Substitutions in a minibinder against a putative thioesterase from Xanthomonadales

The binder covered a stretch of β-strands and adjoining loops on a putative thioesterase domain-containing protein from Xanthomonadales, a surface where hydrophobic side chains lay among charged ones. All structures and effects on binding described here were inferred by computation, and none was observed experimentally.

Target sequence: MNANDSAATALESHIRGTIPLADAMDLKLRRYTGDLLEMTAPLAPNVNDKGCAFGGSMASLLTLAGWGLIELGLRAEGQDCDIYVGNSELRYQEPVWGELRGIARFVESDALARLAHALRSRGKGHIDVVCEIVGKQRPATLLTARFFARLRGK

Starting binder: GLSEKAQEYAREVRERVAASGLDLSLSIFFVPESDALSVIVRLNSKKSRRLRVLYFALKEGEDTEETLNKIMKQIRKVAAGDDDDDDDDF

Backbone model:
Amino acid sequence: MNANDSAATALESHIRGTIPLADAMDLKLRRYTGDLLEMTAPLAPNVNDKGCAFGGSMASLLTLAGWGLIELGLRAEGQDCDIYVGNSELRYQEPVWGELRGIARFVESDALARLAHALRSRGKGHIDVVCEIVGKQRPATLLTARFFARLRGK
Amino acid sequence: GLSEKAQEYAREVRERVAASGLDLSLSIFFVPESDALSVIVRLNSKKSRRLRVLYFALKEGEDTEETLNKIMKQIRKVAAGDDDDDDDDF
């Protein structure tokens, strides 16, 4: 198991152990590459009154995926931070009739390095992510978000 | 493969946007889960901070110039403020 896999496993256990709603969603952290994080959740505990995925579950999964991508990236930089979602925009494009597959990416390739620098110099910073629920020919749900990070204890 | 083609599109799109005088920033990714190019447009204007995410399915054998023209057309629509929602009734 490589360092990214170990970090992902530990983060999944932390999320599910400390956020009751995340445990109820039965989320799993499937992949972390440094540039990408994938989380999944089964349909059954996340079903709406129509038999497809609950929009609130999709929003939660994508927000957690974006948060987790940043958290793992900052941990790899040796930064111990509080991370909060600031602004987000969701677009629901098609219903999801099966497993929710949420994938988070940094909008800009140098964004994590710039955030790490801001944290070292000012103790706080922000970063943009794009997240999607995998769809057939386009994202089933799209989230764009700005997160804020602040050095813990500052 | 399609990943290499996506890199070619990304380079060409950036060059055309730079030449166009459009005041925007681009982030471009290949999305292997759907063989698609994701083009994220940020307008640099003071009145808009909104990210617009454009999505283009890629196929083997597509005409490169035609595909680039399609991508540029959508980028120009975003820059002009013509990012319409579907208005279909439910």

The 90-residue binder presented three strands to the target. Each mutant was built on and compared with the template, the best design up to that point.

F29I, in the binder's first strand, scored level with the template, which was kept. The phenylalanine had packed on target R105 and V107, whereas isoleucine only grazed that area. New packing of binder F90 on target Y92 and Q93 may have compensated.

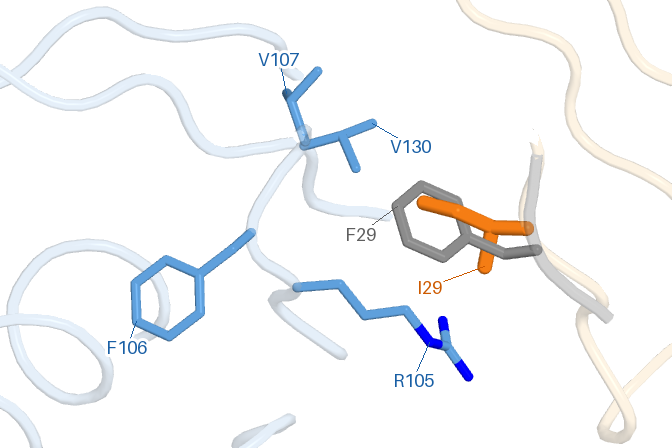
F29I near target R105, F106, V107 and V130, with the old side chain gray, the new one orange and target residues blue. Each close-up shows one of several predicted models, with close polar atoms joined by dashes; a bond that most other predictions lack is treated as absent in the text.

I40F, R50Y and Y55K together scored far below the template, with no reliable pose. In the second and third strands, I40 had packed on target V107 and V130, R50 had paired with target E89, and Y55 had rested on target R138 and P139. Lysine beside that arginine might have been repelled, but the causes could not be separated.

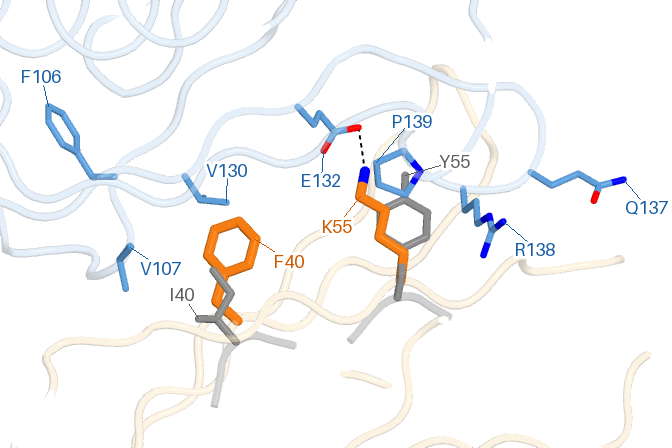
Y55K and I40F with target V107, V130, R138 and P139.

For P32Y, R50M and R52Y, the predicted effect was strongly negative, and the binder could not be placed with confidence. Loop residue P32 had only brushed target R105, and R52 had no stable contact. Methionine could not keep the salt bridge from R50 to target E89, although the added tyrosines may also have mattered.

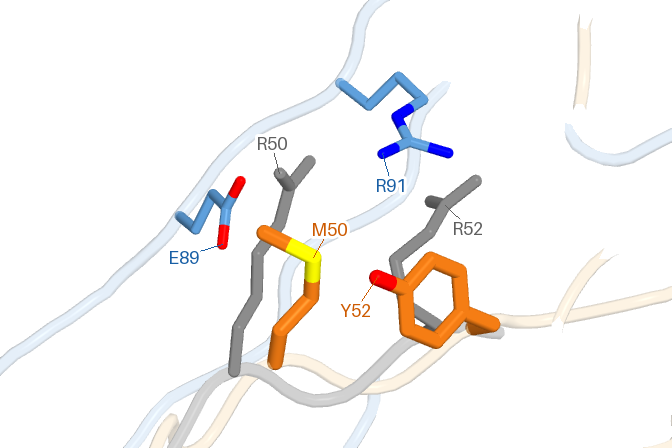
R50M and R52Y with target E89 and R91.

The loop substitution E33L had a negative predicted effect. Glutamate had formed a salt bridge with target R31 and packed on target I103, while leucine merely skimmed target R101. The pose shifted, and binder S27 and F29 lost target V107. The charge had probably helped to position the binder.

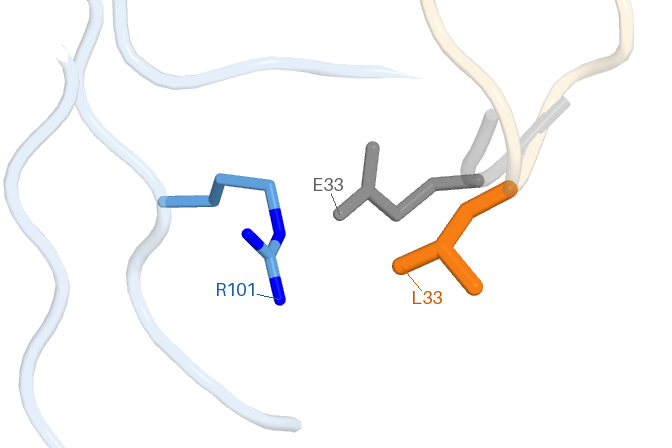
E33L near target R101, with the old binder laid onto the new pose.

F29M scored above the template and replaced it. In a shifted pose, methionine kept the packing on target R105 and added L36 and I103, perhaps because its flexible, unbranched chain reached where isoleucine had not. Binder S27 exchanged target V107 for backbone and side-chain hydrogen bonds with R105, and binder V31 packed on target V134.

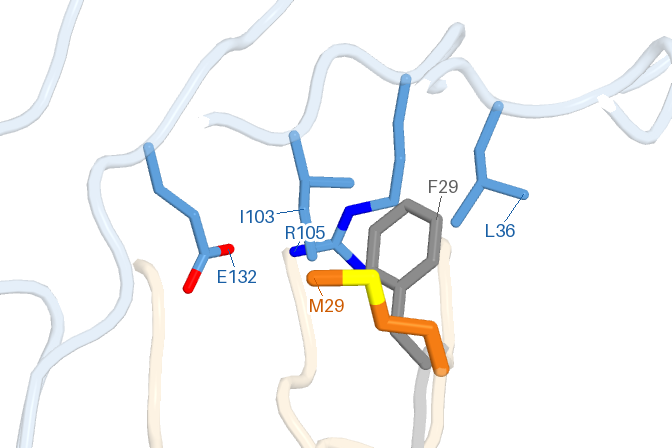
F29M with target L36, I103 and R105, the old binder laid onto the new pose.

The mutant carrying M29R, R49F and F90N scored below the new template. R29 still packed on target R105, but brought like charges together and lost L36 and I103. The pose moved, breaking the bonds from binder S27 to R105. In the binder's loops, N90 gave up a faint contact with target E89, while F49, previously an unengaged arginine, packed on target D128, T144, A145 and R146. These gains evidently did not outweigh the losses.

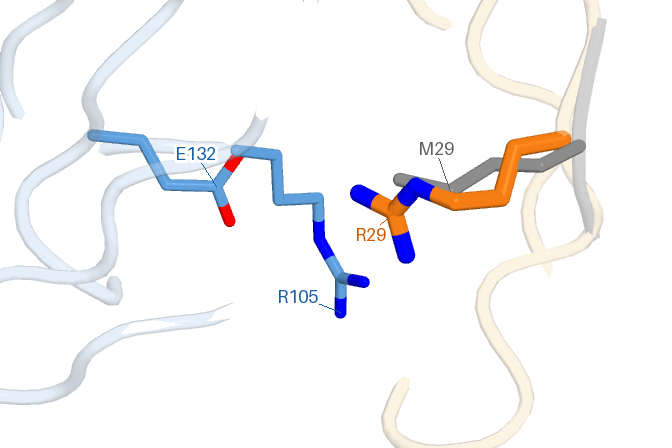
M29R with target R105 and E132, the old binder laid onto the new pose.

With S27V, the predicted effect was strongly negative and no dependable pose emerged. Valine lacks the hydroxyl through which this first-strand serine had bonded to target R105, suggesting that this template's particular pose relied on it.

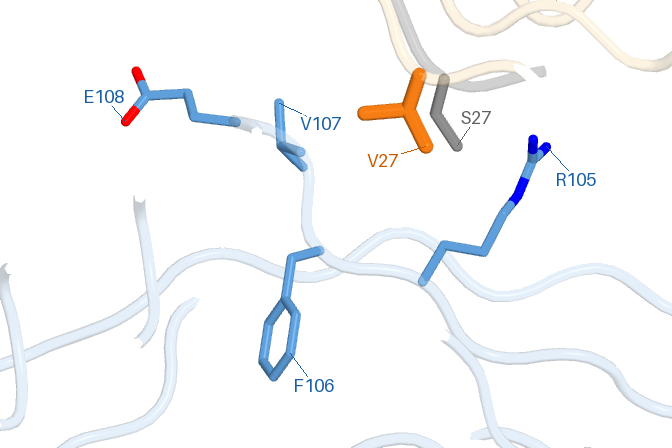
S27V with target R105, F106, V107 and E108.

S27Y, I40Y and Y55E scored far below the template and left the pose uncertain. Besides replacing the serine bonded to target R105, they added bulk against target V107 and V130. Y55 had hydrogen-bonded to target E132 and the G135 backbone and lain along the loop from G135 to P139, so a glutamate there risked repulsion from E132.

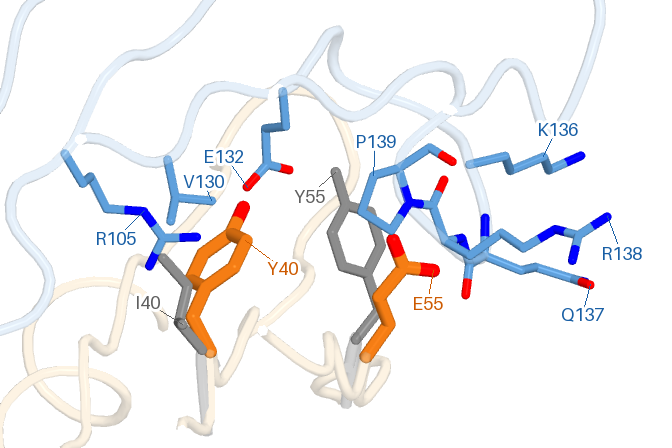
Y55E and I40Y with target V130, E132, R138 and P139, the mutant laid onto the template's pose.

Combining D35N, V53I and Y55F gave a strongly negative predicted effect, without a credible pose. D35, in the second strand, had no steady contact, and V53, in the third, had packed on target P139 and L142. Either crowding by isoleucine or loss of the Y55 hydroxyl, with its bonds to target E132 and G135, could have been responsible.

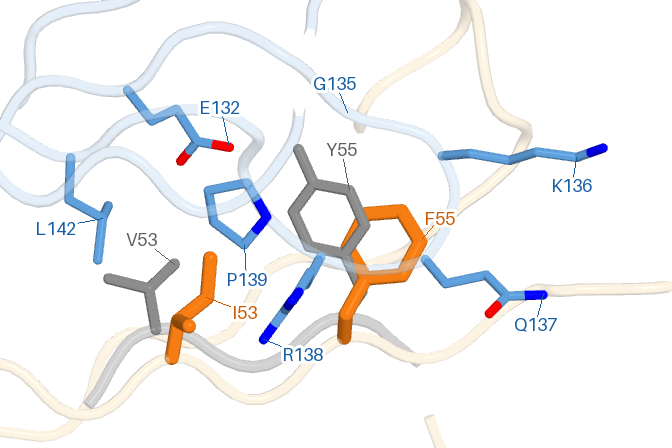
Y55F and V53I with target E132, G135, P139 and L142, the mutant laid onto the template's pose.

S34Y, in a binder loop, scored below the template. Tyrosine kept serine's hydrogen bond to the target G135 backbone and traded packing on K136 for a broader patch from V134 to P139. However, the pose shifted, separating binder S27 from target R105 and binder M29 from target I103, which may have cost more than the ring gained.

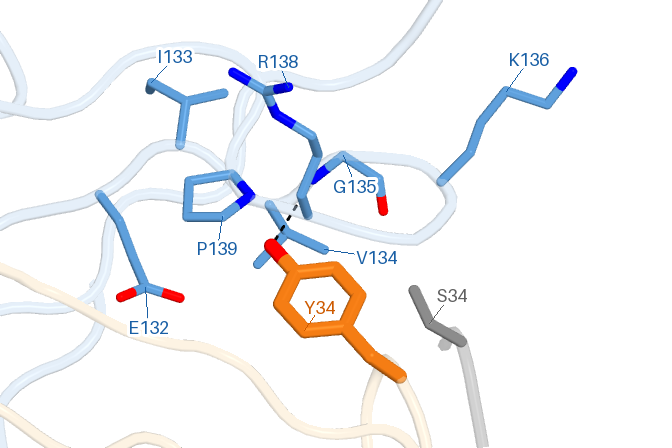
S34Y with target E132, V134, G135, R138 and P139.

The predicted effect of S27Y, R42K and D89W was strongly negative, and no pose was well supported. Second-strand R42 had packed on target V107 and formed a salt bridge with E108, which the shorter lysine might have reached less well. The S27 bonds to target R105 were also at stake, whereas loop residue D89 had hardly met target R91.

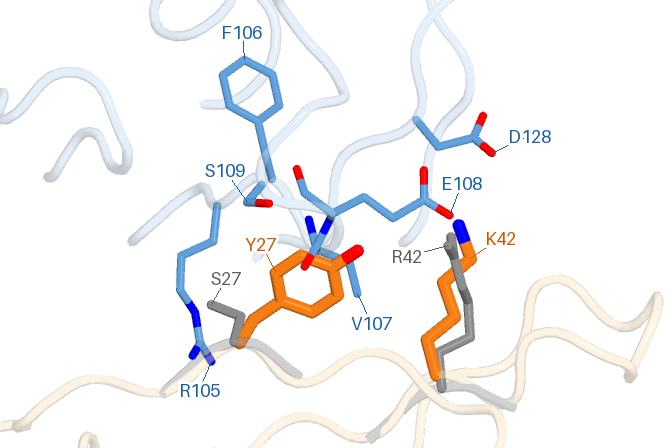
S27Y and R42K with target R105, V107 and E108, the mutant laid onto the template's pose.

E33V, R42T and Y55P scored far below the template, again without a trustworthy pose. They removed the charges paired with target R101 and E108, along with the ring lying on the target loop. Proline, which lacks a backbone NH, may also have disrupted the binder's third strand.

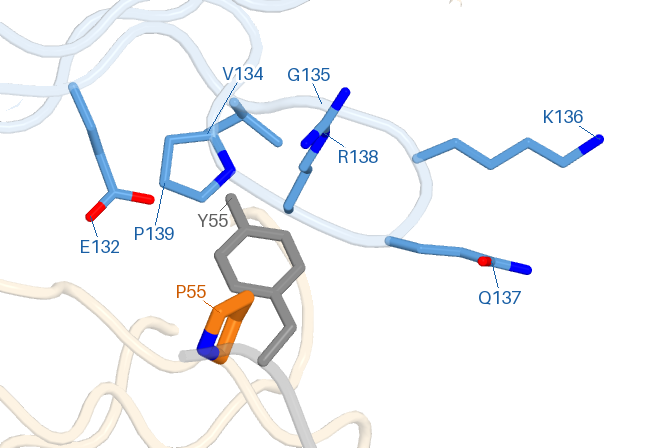
Y55P with target E132 and the loop from V134 to P139.

For S25E, L26V and I40Y, the prediction was strongly negative and the placement unresolved. First-strand S25 and L26 had made only glancing contact around target V107. Glutamate near target E108 could have been repelled, or tyrosine may have been too large where I40 had packed on target R105, V107 and V130.

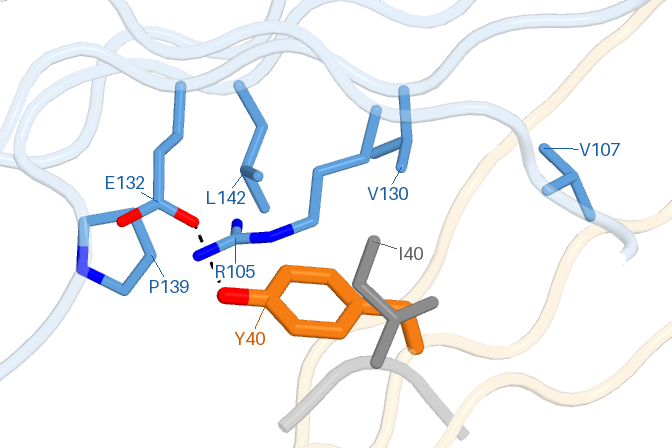
I40Y with target R105, V107, V130 and E132.

S27V, M29R and S34Y together scored above the template and were carried forward. In a shifted pose, V27 packed on target V107 instead of bonding to R105, and R29 lay against R105 despite their like charges. Y34 hydrogen-bonded to target E132 as well as G135 and packed from K136 to P139. Binder L51 and V53 gained target D128 and V130, respectively. Each substitution had previously appeared in a lower-scoring mutant, so they probably depended on one another: once tyrosine had moved the binder, valine may have suited position 27 better than serine.

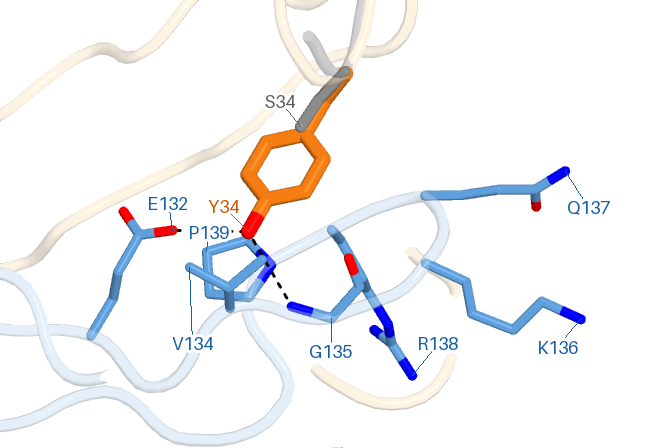
S34Y with target E132, G135, K136, Q137, R138 and P139, the old binder laid onto the new pose.

The loop substitutions N44H, R49F and D84A had a positive predicted effect and entered the template. Position 44 made no stable contact before or after, and A84 lost only a slight one with target R91. R49 had sat near the like-charged target R146, whereas phenylalanine packed on target D128, T144, A145 and R146. Binder D86 also gained a salt bridge with target R138. Trading repulsion for packing was a plausible explanation, though F49 was never tested alone.

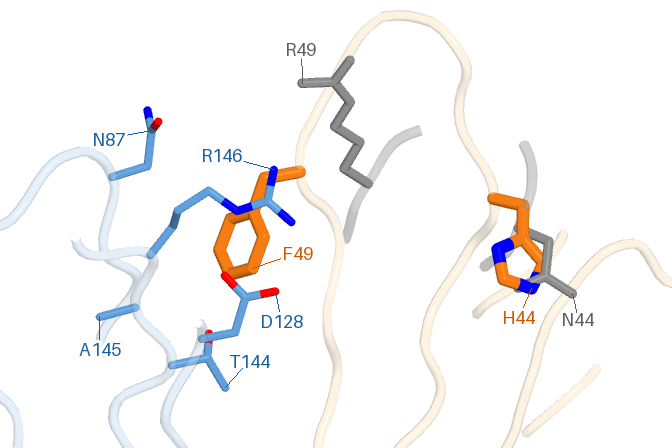
R49F and N44H with target N87, D128, T144, A145 and R146.

R29Q, Y34F and R52H scored far below the template. Positions 29 and 52 no longer set positive charges near target R105 and R91, but Q29 scarcely reached the target and H52 made no steady contact. F34 still packed on the target loop, without the hydrogen bonds to E132 and G135. The pose shifted, and binder L51, V53 and D86 lost target V107, V130 and R138, respectively. The missing hydroxyl may have contributed, but was not isolated.

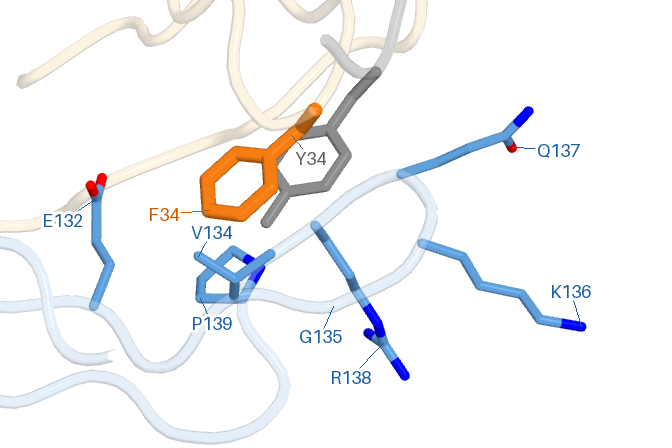
Y34F with target E132, G135, Q137, R138 and P139.

S38Q, in the second strand, had a negative predicted effect. Neither side chain made a stable contact with the target, so the cause was probably indirect. Binder I40 lost target V130, and binder R29 left target R105 to bond with the backbone of F106 and V107.

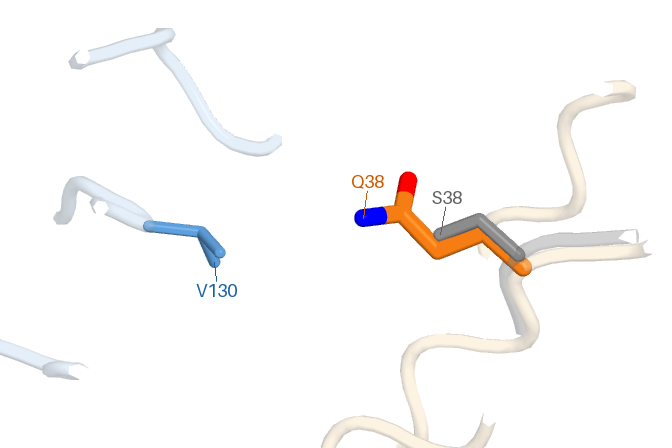
S38Q near target V130.

The best design carried S27V, F29R, S34Y, N44H, R49F and D84A. It scored far above the starting binder, with a confidently predicted interface.

Final binder: GLSEKAQEYAREVRERVAASGLDLSLVIRFVPEYDALSVIVRLHSKKSFRLRVLYFALKEGEDTEETLNKIMKQIRKVAAGDDADDDDDF

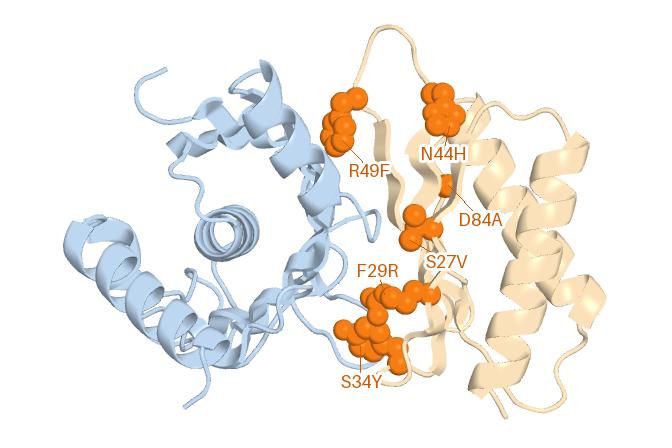
The final complex, with the target pale blue, the binder pale orange and side chains that differ from the start as orange spheres.

Overall, the predictions favored compact hydrophobic side chains at binder positions 27, 40, 51 and 53, covering target V107, V130, L142 and T144. They favored tyrosines at 34 and 55, whose rings packed on the target loop around P139 and whose hydroxyls could bond to E132. At the edges, the preferred design placed phenylalanine at 49 against target T144 to R146, arginine at 42 between target E108 and D128, and aspartate at 86 against target R138. Position 29 appeared to suit a long side chain lying on target R105, even a positive one.

The predictions disfavored glutamine at 38 and, in mutants with several substitutions, aromatics at 27 or 40, replacement of R42 or Y55, and loss of the Y34 hydroxyl. They also argued against judging positions 27, 29 and 34 separately, since V27 and Y34 each scored below the template alone but above it when combined with each other and R29.